The target was a protein adenylyltransferase from Methanoculleus.

Target sequence: MAARTQCEEKSIFVTRLEAVLPLLRERFGVTKIGIFGSTARGDDWPESDVDVLVELSPDHLTFRNFMALADFLEELYGRKVDLLTVGGLDPLIQQDVEGEVVWCEA

Starting nanobody, numbered sequentially: EVQLVESGGGLVQPGGSLRLSCTASGMIFIIKGMGWYRQAPGNQRELAATIDDDDEAKYADSVKGRFTISRDKNTVYLQMNSLKPEDTAVYYCHLVGQDEDGVMGRYWGQGTQVTVSS

Predicted structure:
């Protein structure tokens, strides 16, 4: 469920991510993914990094999978991607982070 | 904040050798792996070599047999032998790790220039 659900146009970054969501789930073990930072607010510059927050299944929290996912996303966007995952955080901290994220919907 | 400091780049003749090093400092709690990417002028950044937290190394086909990656705690090394003009690039140290808050991310150095020329 997106943090903002009405009257807001989806960014191209979210739309592209949603288009590949089945592949992200199958290949990389993505359980939840979203955009935050300047690209989520529409404040981004043409060369801005794309800030991506992801949840991965436990078996996919590996160096190789994280690298492969980051590389895939950089190819998808044609930009550098700042990829983060927040597994195992205190629920209060996780809720604060999630409140700033525009999540992809299946 | 995580910082990666590279050293060891420079100018070398074809067939020569260089050893790059990169030390991670700052608030790294767990290092999942480290490695080296490179970017030649006008090209996309490409993976050269990586080493994970089980010390398993992997290499791009273009450098196999000539480059050797190794790690000692928070420092990664790249021994580059039989250097070719095609190896000329900026080499970027990279690290995947978790900080003290449990956030896993990818971190980059500023890059060190390697130039292979007569």
């Amino acid at each position: 469920m997106a943090a903002r659900t009405q009257c807001e146009e989806k960014s191209i970054f979210v739309t592209r991510l949603e288009a590949v969501l089945p592949l992200l789930r199958e290949r990389f073990g993505v359980t939840k993914i979203g955009i935050f930072g300047s690209t989520a607010r529409g404040d981004d510059w043409p060369e801005s990094d794309v800030d991506v927050l992801v949840e991965l299944s436990p078996d996919h929290l590996t160096f190789r999978n994280f690298m492969a996912l980051a590389d895939f996303l950089e190819e998808l966007y044609g930009r550098k991607v700042d990829l983060l995952t927040v597994g195992g955080l205190d629920p209060l901290i996780q809720q604060d982070v999630e409140g700033e994220v525009v999540w992809c919907e299946a | 904040e995580v910082q990666l400091v590279e050293s060891g780049g420079g100018l070398v003749q074809p067939g020569g050798s260089l050893r790059l090093s990169c030390t991670a400092s700052g608030m790294i709690f767990i290092i999942k792996g480290m490695g080296w990417y490179r970017q030649a002028p006008g090209n996309q950044r490409e993976l050269a070599a990586t080493i994970d937290d089980d010390d398993e190394a992997k290499y791009a086909d273009s450098v196999k047999g000539r480059f050797t990656i190794s790690r000692d705690k928070n420092t990664v090394y790249l021994q580059m032998n039989s250097l070719k003009p095609e190896d000329t690039a900026v080499y970027y140290c990279h690290l995947v790790g978790q900080d003290e808050d449990g956030v896993m991310g990818r971190y980059w150095g500023q890059g060190t220039q390697v130039t292979v020329s007569s």

All structures and binding effects were predicted from computer models of the interface, not measured.

The first variant combined Lys32→Arg in the binder's CDR1 with Gly105→Pro in CDR3. Lys32 had rested against target Phe63, while Gly105 only grazed target Phe66, Leu83 and Leu84. Predicted affinity fell sharply from that of the starting design. No reliable binding arrangement emerged, so the cause was unclear, although proline may have restricted a backbone that needed glycine's freedom.

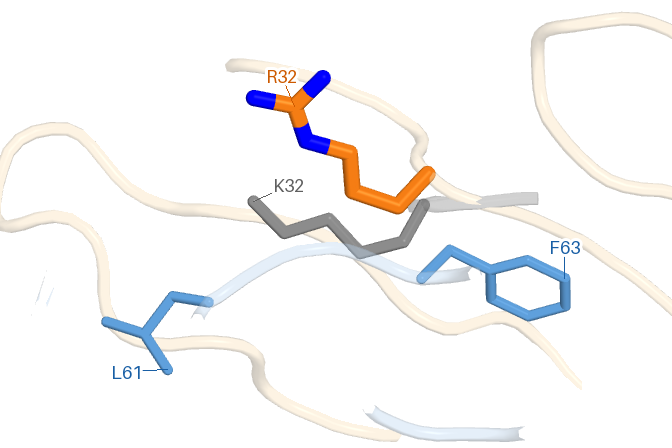
Lys32→Arg is shown near target Leu61 and Phe63, with the old side chain gray, the new one orange and target residues blue. Dashes in these pictures mark polar contacts in a single prediction; only those that persist from model to model count as bonds in the text.

Met34→Leu in CDR1, Lys58→Gln in CDR2 and Met104→His in CDR3 came next. Met34 had brushed target Phe63, and Lys58 lay against the like-charged target Arg64. Met104 contacted target Leu61, Phe66 and Thr85, pairing backbones with the last. The set was predicted to be strongly deleterious. The binder could not be placed with confidence; possibly histidine suited that largely hydrophobic site less well than flexible methionine.

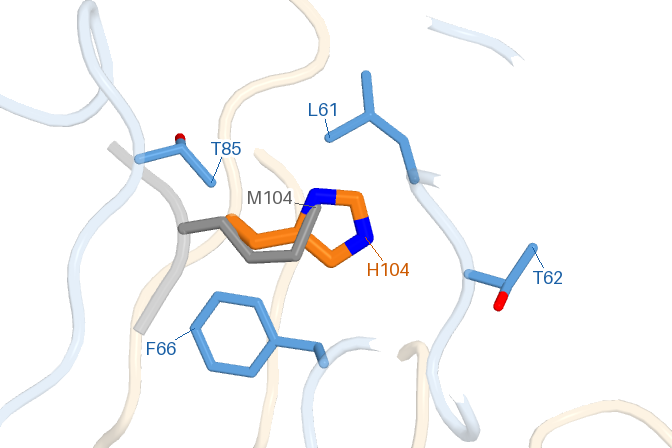
Met104→His is shown among target Leu61, Thr62, Phe66 and Thr85.

Another variant joined Met104→Ile to Glu56→Leu in CDR2 and His94→Arg in CDR3. The backbone of Glu56 had hydrogen-bonded to target Arg64, and His94 leaned on target Phe63 and Met67. Predicted binding was much weaker. The model gave no dependable contacts, but a charge beside hydrophobic residues at 94 and branching at 104 were both plausible liabilities.

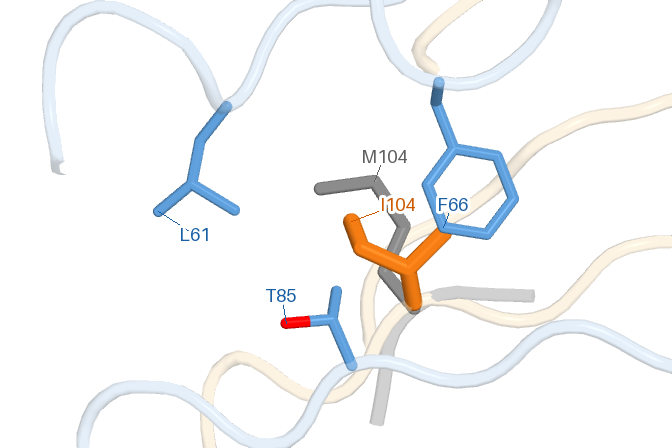
Met104→Ile is superposed on the starting complex beside target Leu61, Phe66 and Thr85.

Thr50→Leu in CDR2 was tried with Asp101→Asn and Gly105→Ala in CDR3. Thr50 had touched target Phe63 and Met67 and hydrogen-bonded to Arg64, whereas Asp101 just reached target Leu89. The result was a predicted loss, and the starting design remained the current lead. Leu50 kept the hydrophobic contacts but could not make the hydrogen bond, and the other two positions stayed peripheral. Binder Leu47 and Lys58 also parted from target Met67 and Arg64, respectively, suggesting a disturbed fit along that helix.

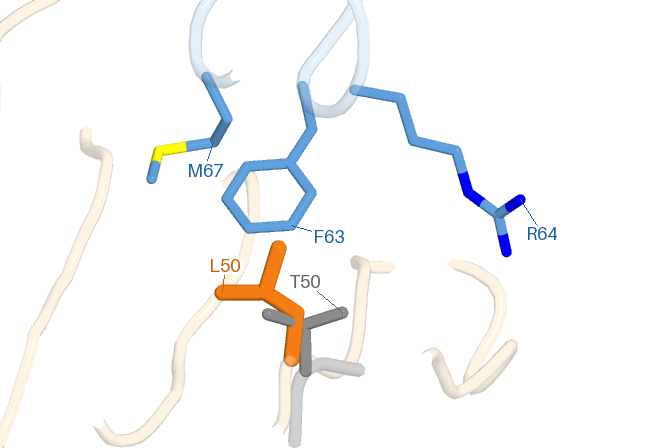
Thr50→Leu appears with target Phe63, Arg64 and Met67.

Lys32→Met and Gly105→Arg revisited the lysine against target Phe63 and the glycine skirting target Leu84. Predicted affinity rose, and this variant became the current lead. Met32 contacted target Thr62 as well as Phe63, and Arg105 lay along target Leu84. An uncharged side chain probably suited the aromatic ring, while arginine's long stem offered packing that glycine could not. Their separate contributions were unresolved.

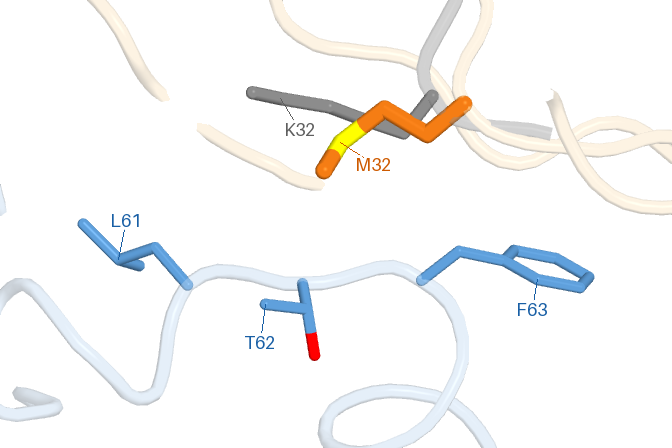
Lys32→Met is drawn beside target Leu61, Thr62 and Phe63.

On this new lead, Met32→Phe and Arg105→Trp replaced the residues touching target Thr62, Phe63 and Leu84. The pair was predicted to destabilize the complex greatly. Both aromatic residues kept their predecessors' partners, so the contacts did not explain the loss. Rigid rings may have fitted less comfortably than flexible chains.

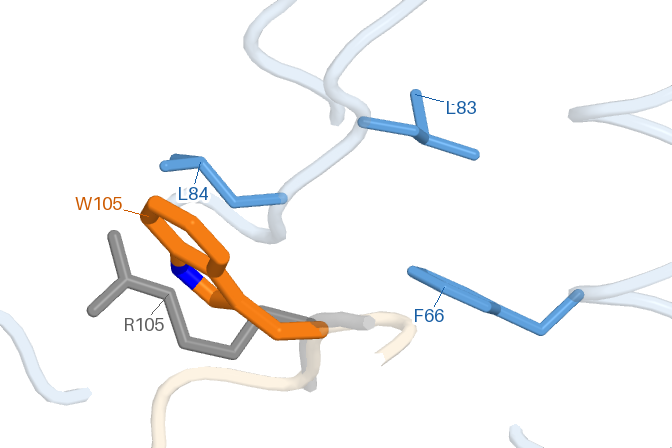
Arg105→Trp is shown with target Phe66, Leu83 and Leu84.

Gly33→Phe in CDR1 and Asp101→Glu altered two marginal contacts, one with target Phe63 and the other with the target loop from Gly87 to Leu89. A large predicted loss followed. No trustworthy complex was obtained, leaving crowding by the new ring as only one possible cause.

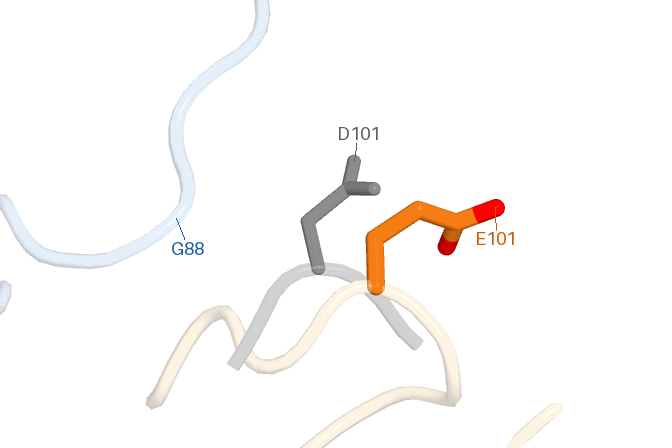
Asp101→Glu is overlaid on the lead's complex near target Gly88.

The next variant carried Gly102→Ser and Arg106→Trp, both in CDR3. Gly102 had skimmed target Thr85 and Gly87. Arg106 lay against target Phe66 and Ala70, formed a salt bridge with Glu74 and hydrogen-bonded to the Val81 backbone. Predicted binding weakened. Ser102 added no contacts, while Trp106 spread over target Phe66, Met67, Ala70 and Glu74 without either polar interaction. The broader packing may not have repaid their loss, or serine may have strained the loop.

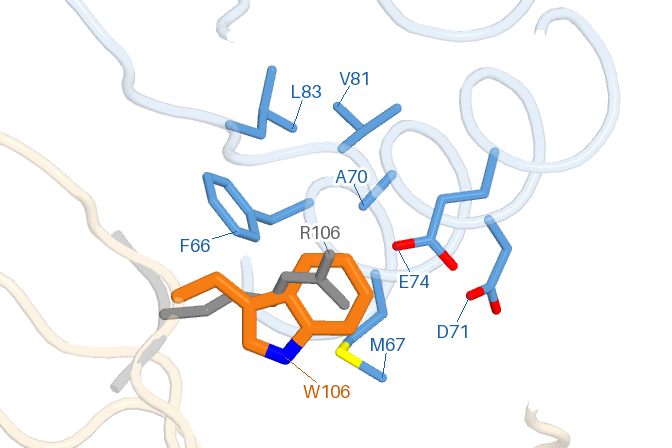
Arg106→Trp is drawn among target Phe66, Met67, Ala70, Asp71 and Glu74.

Gly33→Ile and His94→Asn were combined with Val103→Ile in CDR3. In the lead, Gly33 was at the fringe of target Phe63, His94 met target Met67, and Val103 met target Leu89. Together they were predicted to be deleterious. Ile33 reached target Phe63 and Met67 and Ile103 retained Leu89, but Asn94 scarcely reached Met67. Although new contacts appeared elsewhere, binder Asp52 lost both its packing with target Phe63 and its salt bridge to Arg64. The trade suggested that added contacts could not replace established ones around this helix.

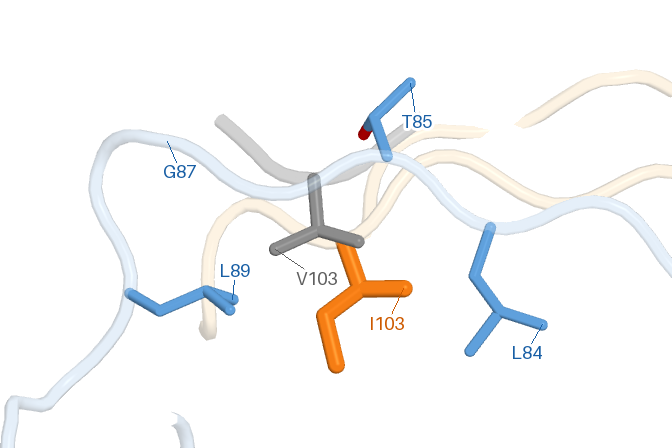
Val103→Ile appears beside target Leu84, Thr85, Gly87 and Leu89.

Gly33→Met, Thr50→Leu and Arg106→Lys changed two neighbors of target Phe63 and the arginine bridging to target Glu74. Predicted affinity dropped steeply, and the binding geometry was uncertain. Keeping a positive charge at 106 was not enough here, perhaps because two enlarged side chains competed for room near Phe63.

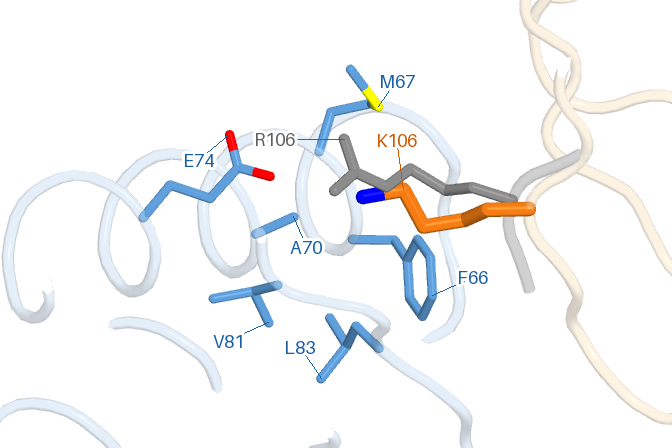
Arg106→Lys is superposed on the lead's complex near target Phe66, Ala70, Glu74 and Val81.

Met34→Glu, Val103→Gln and Arg106→Val followed, affecting a faint contact with target Phe63, the packing against target Leu89 and the arginine's polar network. This variant was predicted to bind far more weakly. Gln103 touched target Leu84, Gly88 and Leu89, Val106 kept only target Phe66, and Glu34 stayed marginal. Position 34 usually points into a nanobody's core, so a buried charge may have compounded the reduced contact at 106.

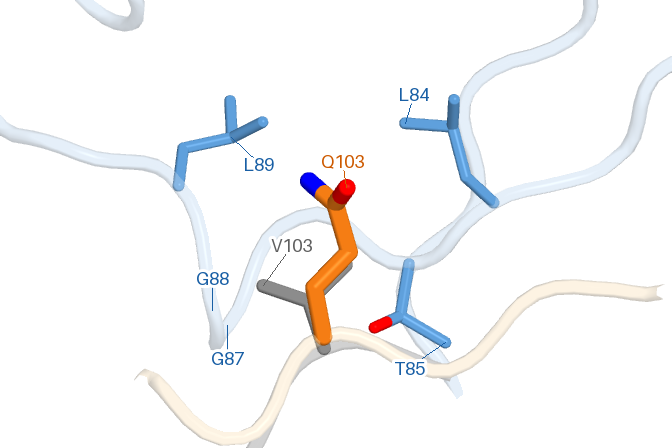
Val103→Gln is shown with target Leu84, Thr85, Gly87, Gly88 and Leu89.

Val96→His in CDR3 was paired with Arg106→Met. Val96 had nestled against target Phe63 and Phe66, sharing the latter with Arg106. The predicted loss was severe. No credible arrangement was available to inspect, but a larger, more polar histidine might have fitted poorly against the two rings.

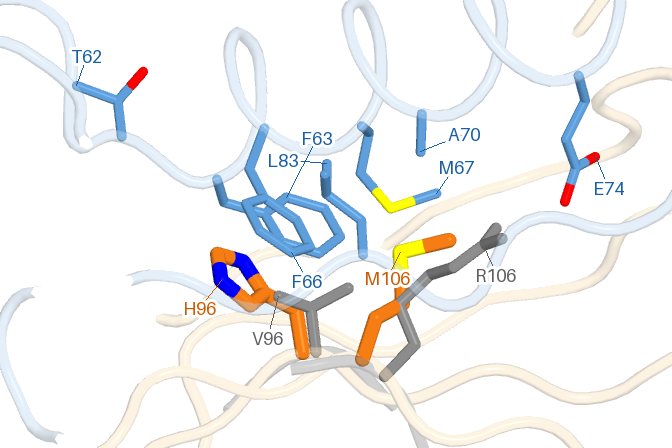
Val96→His and Arg106→Met are drawn with target Phe63, Phe66, Met67, Ala70 and Glu74.

Gly33→Ile, Asp101→Ser and Arg105→Asn replaced two lightly engaged residues and the arginine lying along target Leu84. They were predicted to destabilize the complex substantially, and the binder found no well-defined position. Because Ile33 had been accommodated in an earlier model, its bulk alone seemed an incomplete explanation; shortening residue 105 may have contributed.

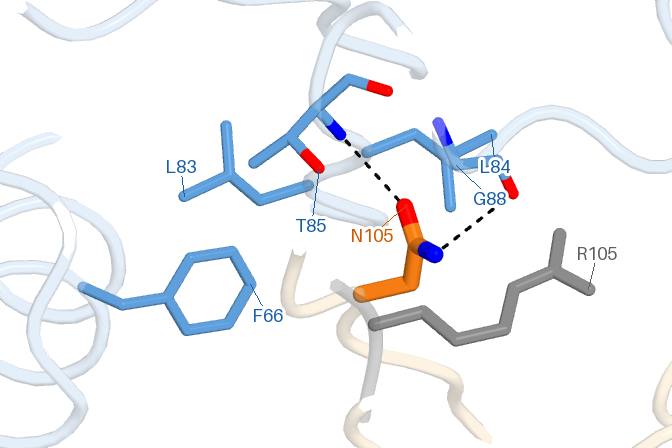
Arg105→Asn appears near target Phe66, Leu83, Leu84, Thr85 and Gly88.

Three CDR3 mutations were then made together: Gln98→Met, Asp101→Tyr and Arg106→Ile. Gln98 had no consistent partner, Asp101 hovered by the target loop around Gly88, and Arg106 still engaged target Phe66, Ala70, Glu74 and Val81. The combination was predicted to be beneficial and became the current lead. Tyr101 settled against target Gly88 and Leu89, forming a backbone-to-backbone hydrogen bond with Gly88. Ile106 gave up the polar interactions and contacted target Phe66 and Met67, while Met98 remained unengaged. Binder Trp108 and Tyr37 gained packing against target Met67 and Asp71, respectively, although Met32 lost target Thr62. A closer fit to the loop and helix probably outweighed the lost salt bridge, but no mutation could be credited alone.

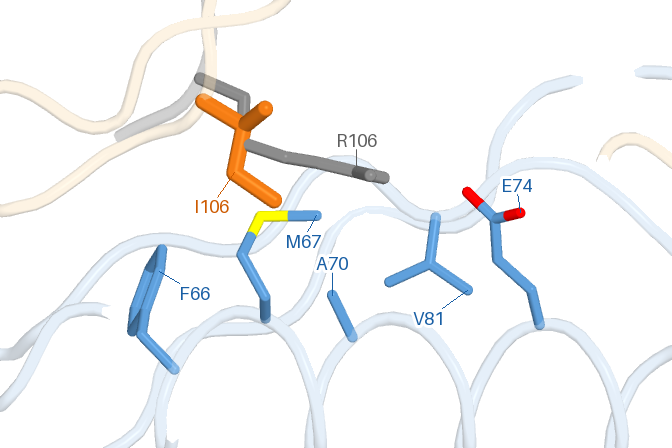
Arg106→Ile is shown beside target Phe66, Met67, Ala70, Glu74 and Val81.

From there, Val96→Ile and Ile106→Phe enlarged two residues that both touched target Phe66 and Met67, with Val96 also meeting Phe63. Predicted affinity fell by a wide margin. The modelled placement was unreliable, though overfilling a shared hydrophobic patch was a reasonable guess.

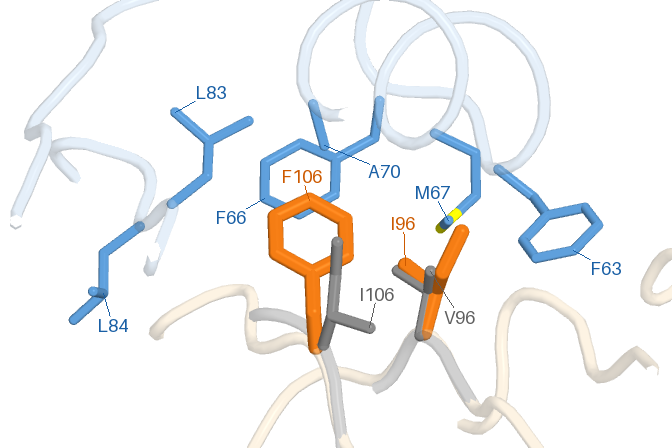
Val96→Ile and Ile106→Phe are overlaid on the lead's complex near target Phe63, Phe66, Met67 and Ala70.

Tyr101→Phe and Arg105→Gln changed the tyrosine on target Gly88 and Leu89 and the arginine on target Leu84, which in this lead also formed a salt bridge with target Asp82. Binding was predicted to be weaker. Phe101 contacted target Gly88, Leu89 and Asp90 but lacked the backbone hydrogen bond, presumably through a loop shift, since that bond had not involved the hydroxyl. Gln105 lost the salt bridge and kept only glancing contacts. Either change could have accounted for the decline.

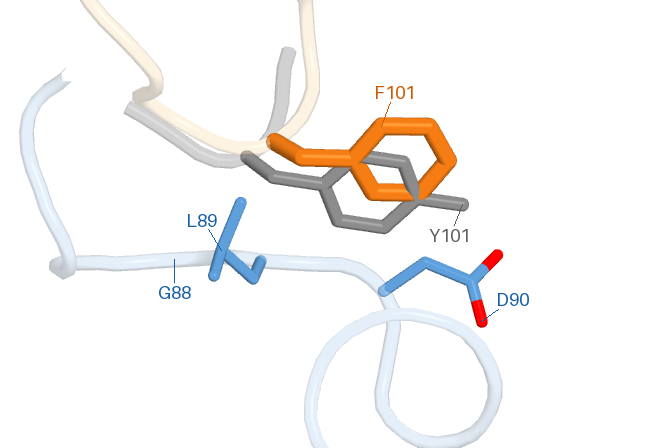
Tyr101→Phe is drawn with target Gly88, Leu89 and Asp90.

Gly33→Glu, Tyr101→His and Met104→Gln replaced the glycine near target Phe63 and the residues whose backbones paired with target Gly88 and Thr85. The set was predicted to be highly deleterious. No convincing complex resulted; greater polarity beside target Phe63, Phe66 and Leu89 may have been responsible.

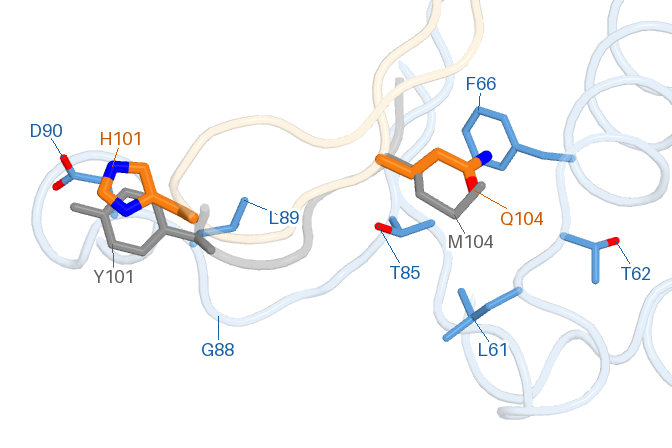
Tyr101→His and Met104→Gln are superposed on the lead's complex near target Leu61, Phe66, Thr85, Gly88 and Leu89.

The best design overall carried Lys32→Met, Gln98→Met, Asp101→Tyr, Gly105→Arg and Arg106→Ile. Its predicted binding was much stronger than the starting nanobody's, and its interface was modelled with moderate confidence.

Final sequence: EVQLVESGGGLVQPGGSLRLSCTASGMIFIIMGMGWYRQAPGNQRELAATIDDDDEAKYADSVKGRFTISRDKNTVYLQMNSLKPEDTAVYYCHLVGMDEYGVMRIYWGQGTQVTVSS

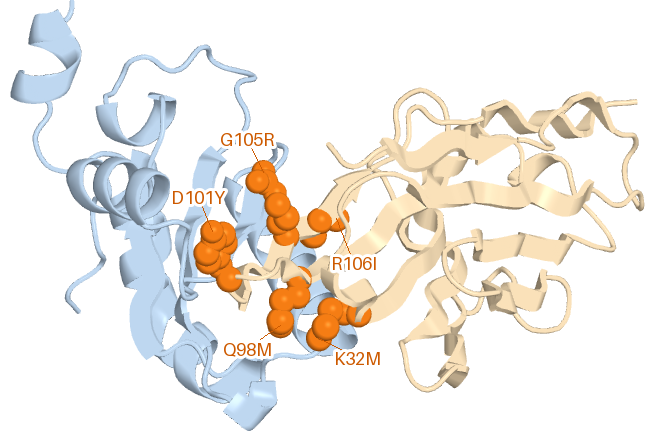
The final complex is shown with the target pale blue, the binder pale orange and side chains differing from the start as orange spheres.

The predictions favored covering the target's helical patch of Phe63, Phe66 and Met67 with medium-sized hydrophobic side chains: binder Met32, Val96, Met104 and Ile106, supported by His94 and Trp108. Polar partners bordered this patch, with binder Thr50, Asp52 and the Glu56 backbone engaging target Arg64, and binder Tyr37 engaging target Asp71. A salt bridge to target Glu74 was dispensable in the best design.

Along the target's neighboring strand and loop, the models favored a long, positive side chain at binder position 105 for target Asp82 and Leu84, a small hydrophobic one at 103, and tyrosine at 101, with backbone hydrogen bonds from 104 and 101 to target Thr85 and Gly88. They disfavored variants with aromatic rings at binder positions 32, 105 or 106, larger residues at 33 or 96, or replacements for Thr50, His94 or Met104. Since every variant carried several mutations, these preferences described combinations more securely than single residues.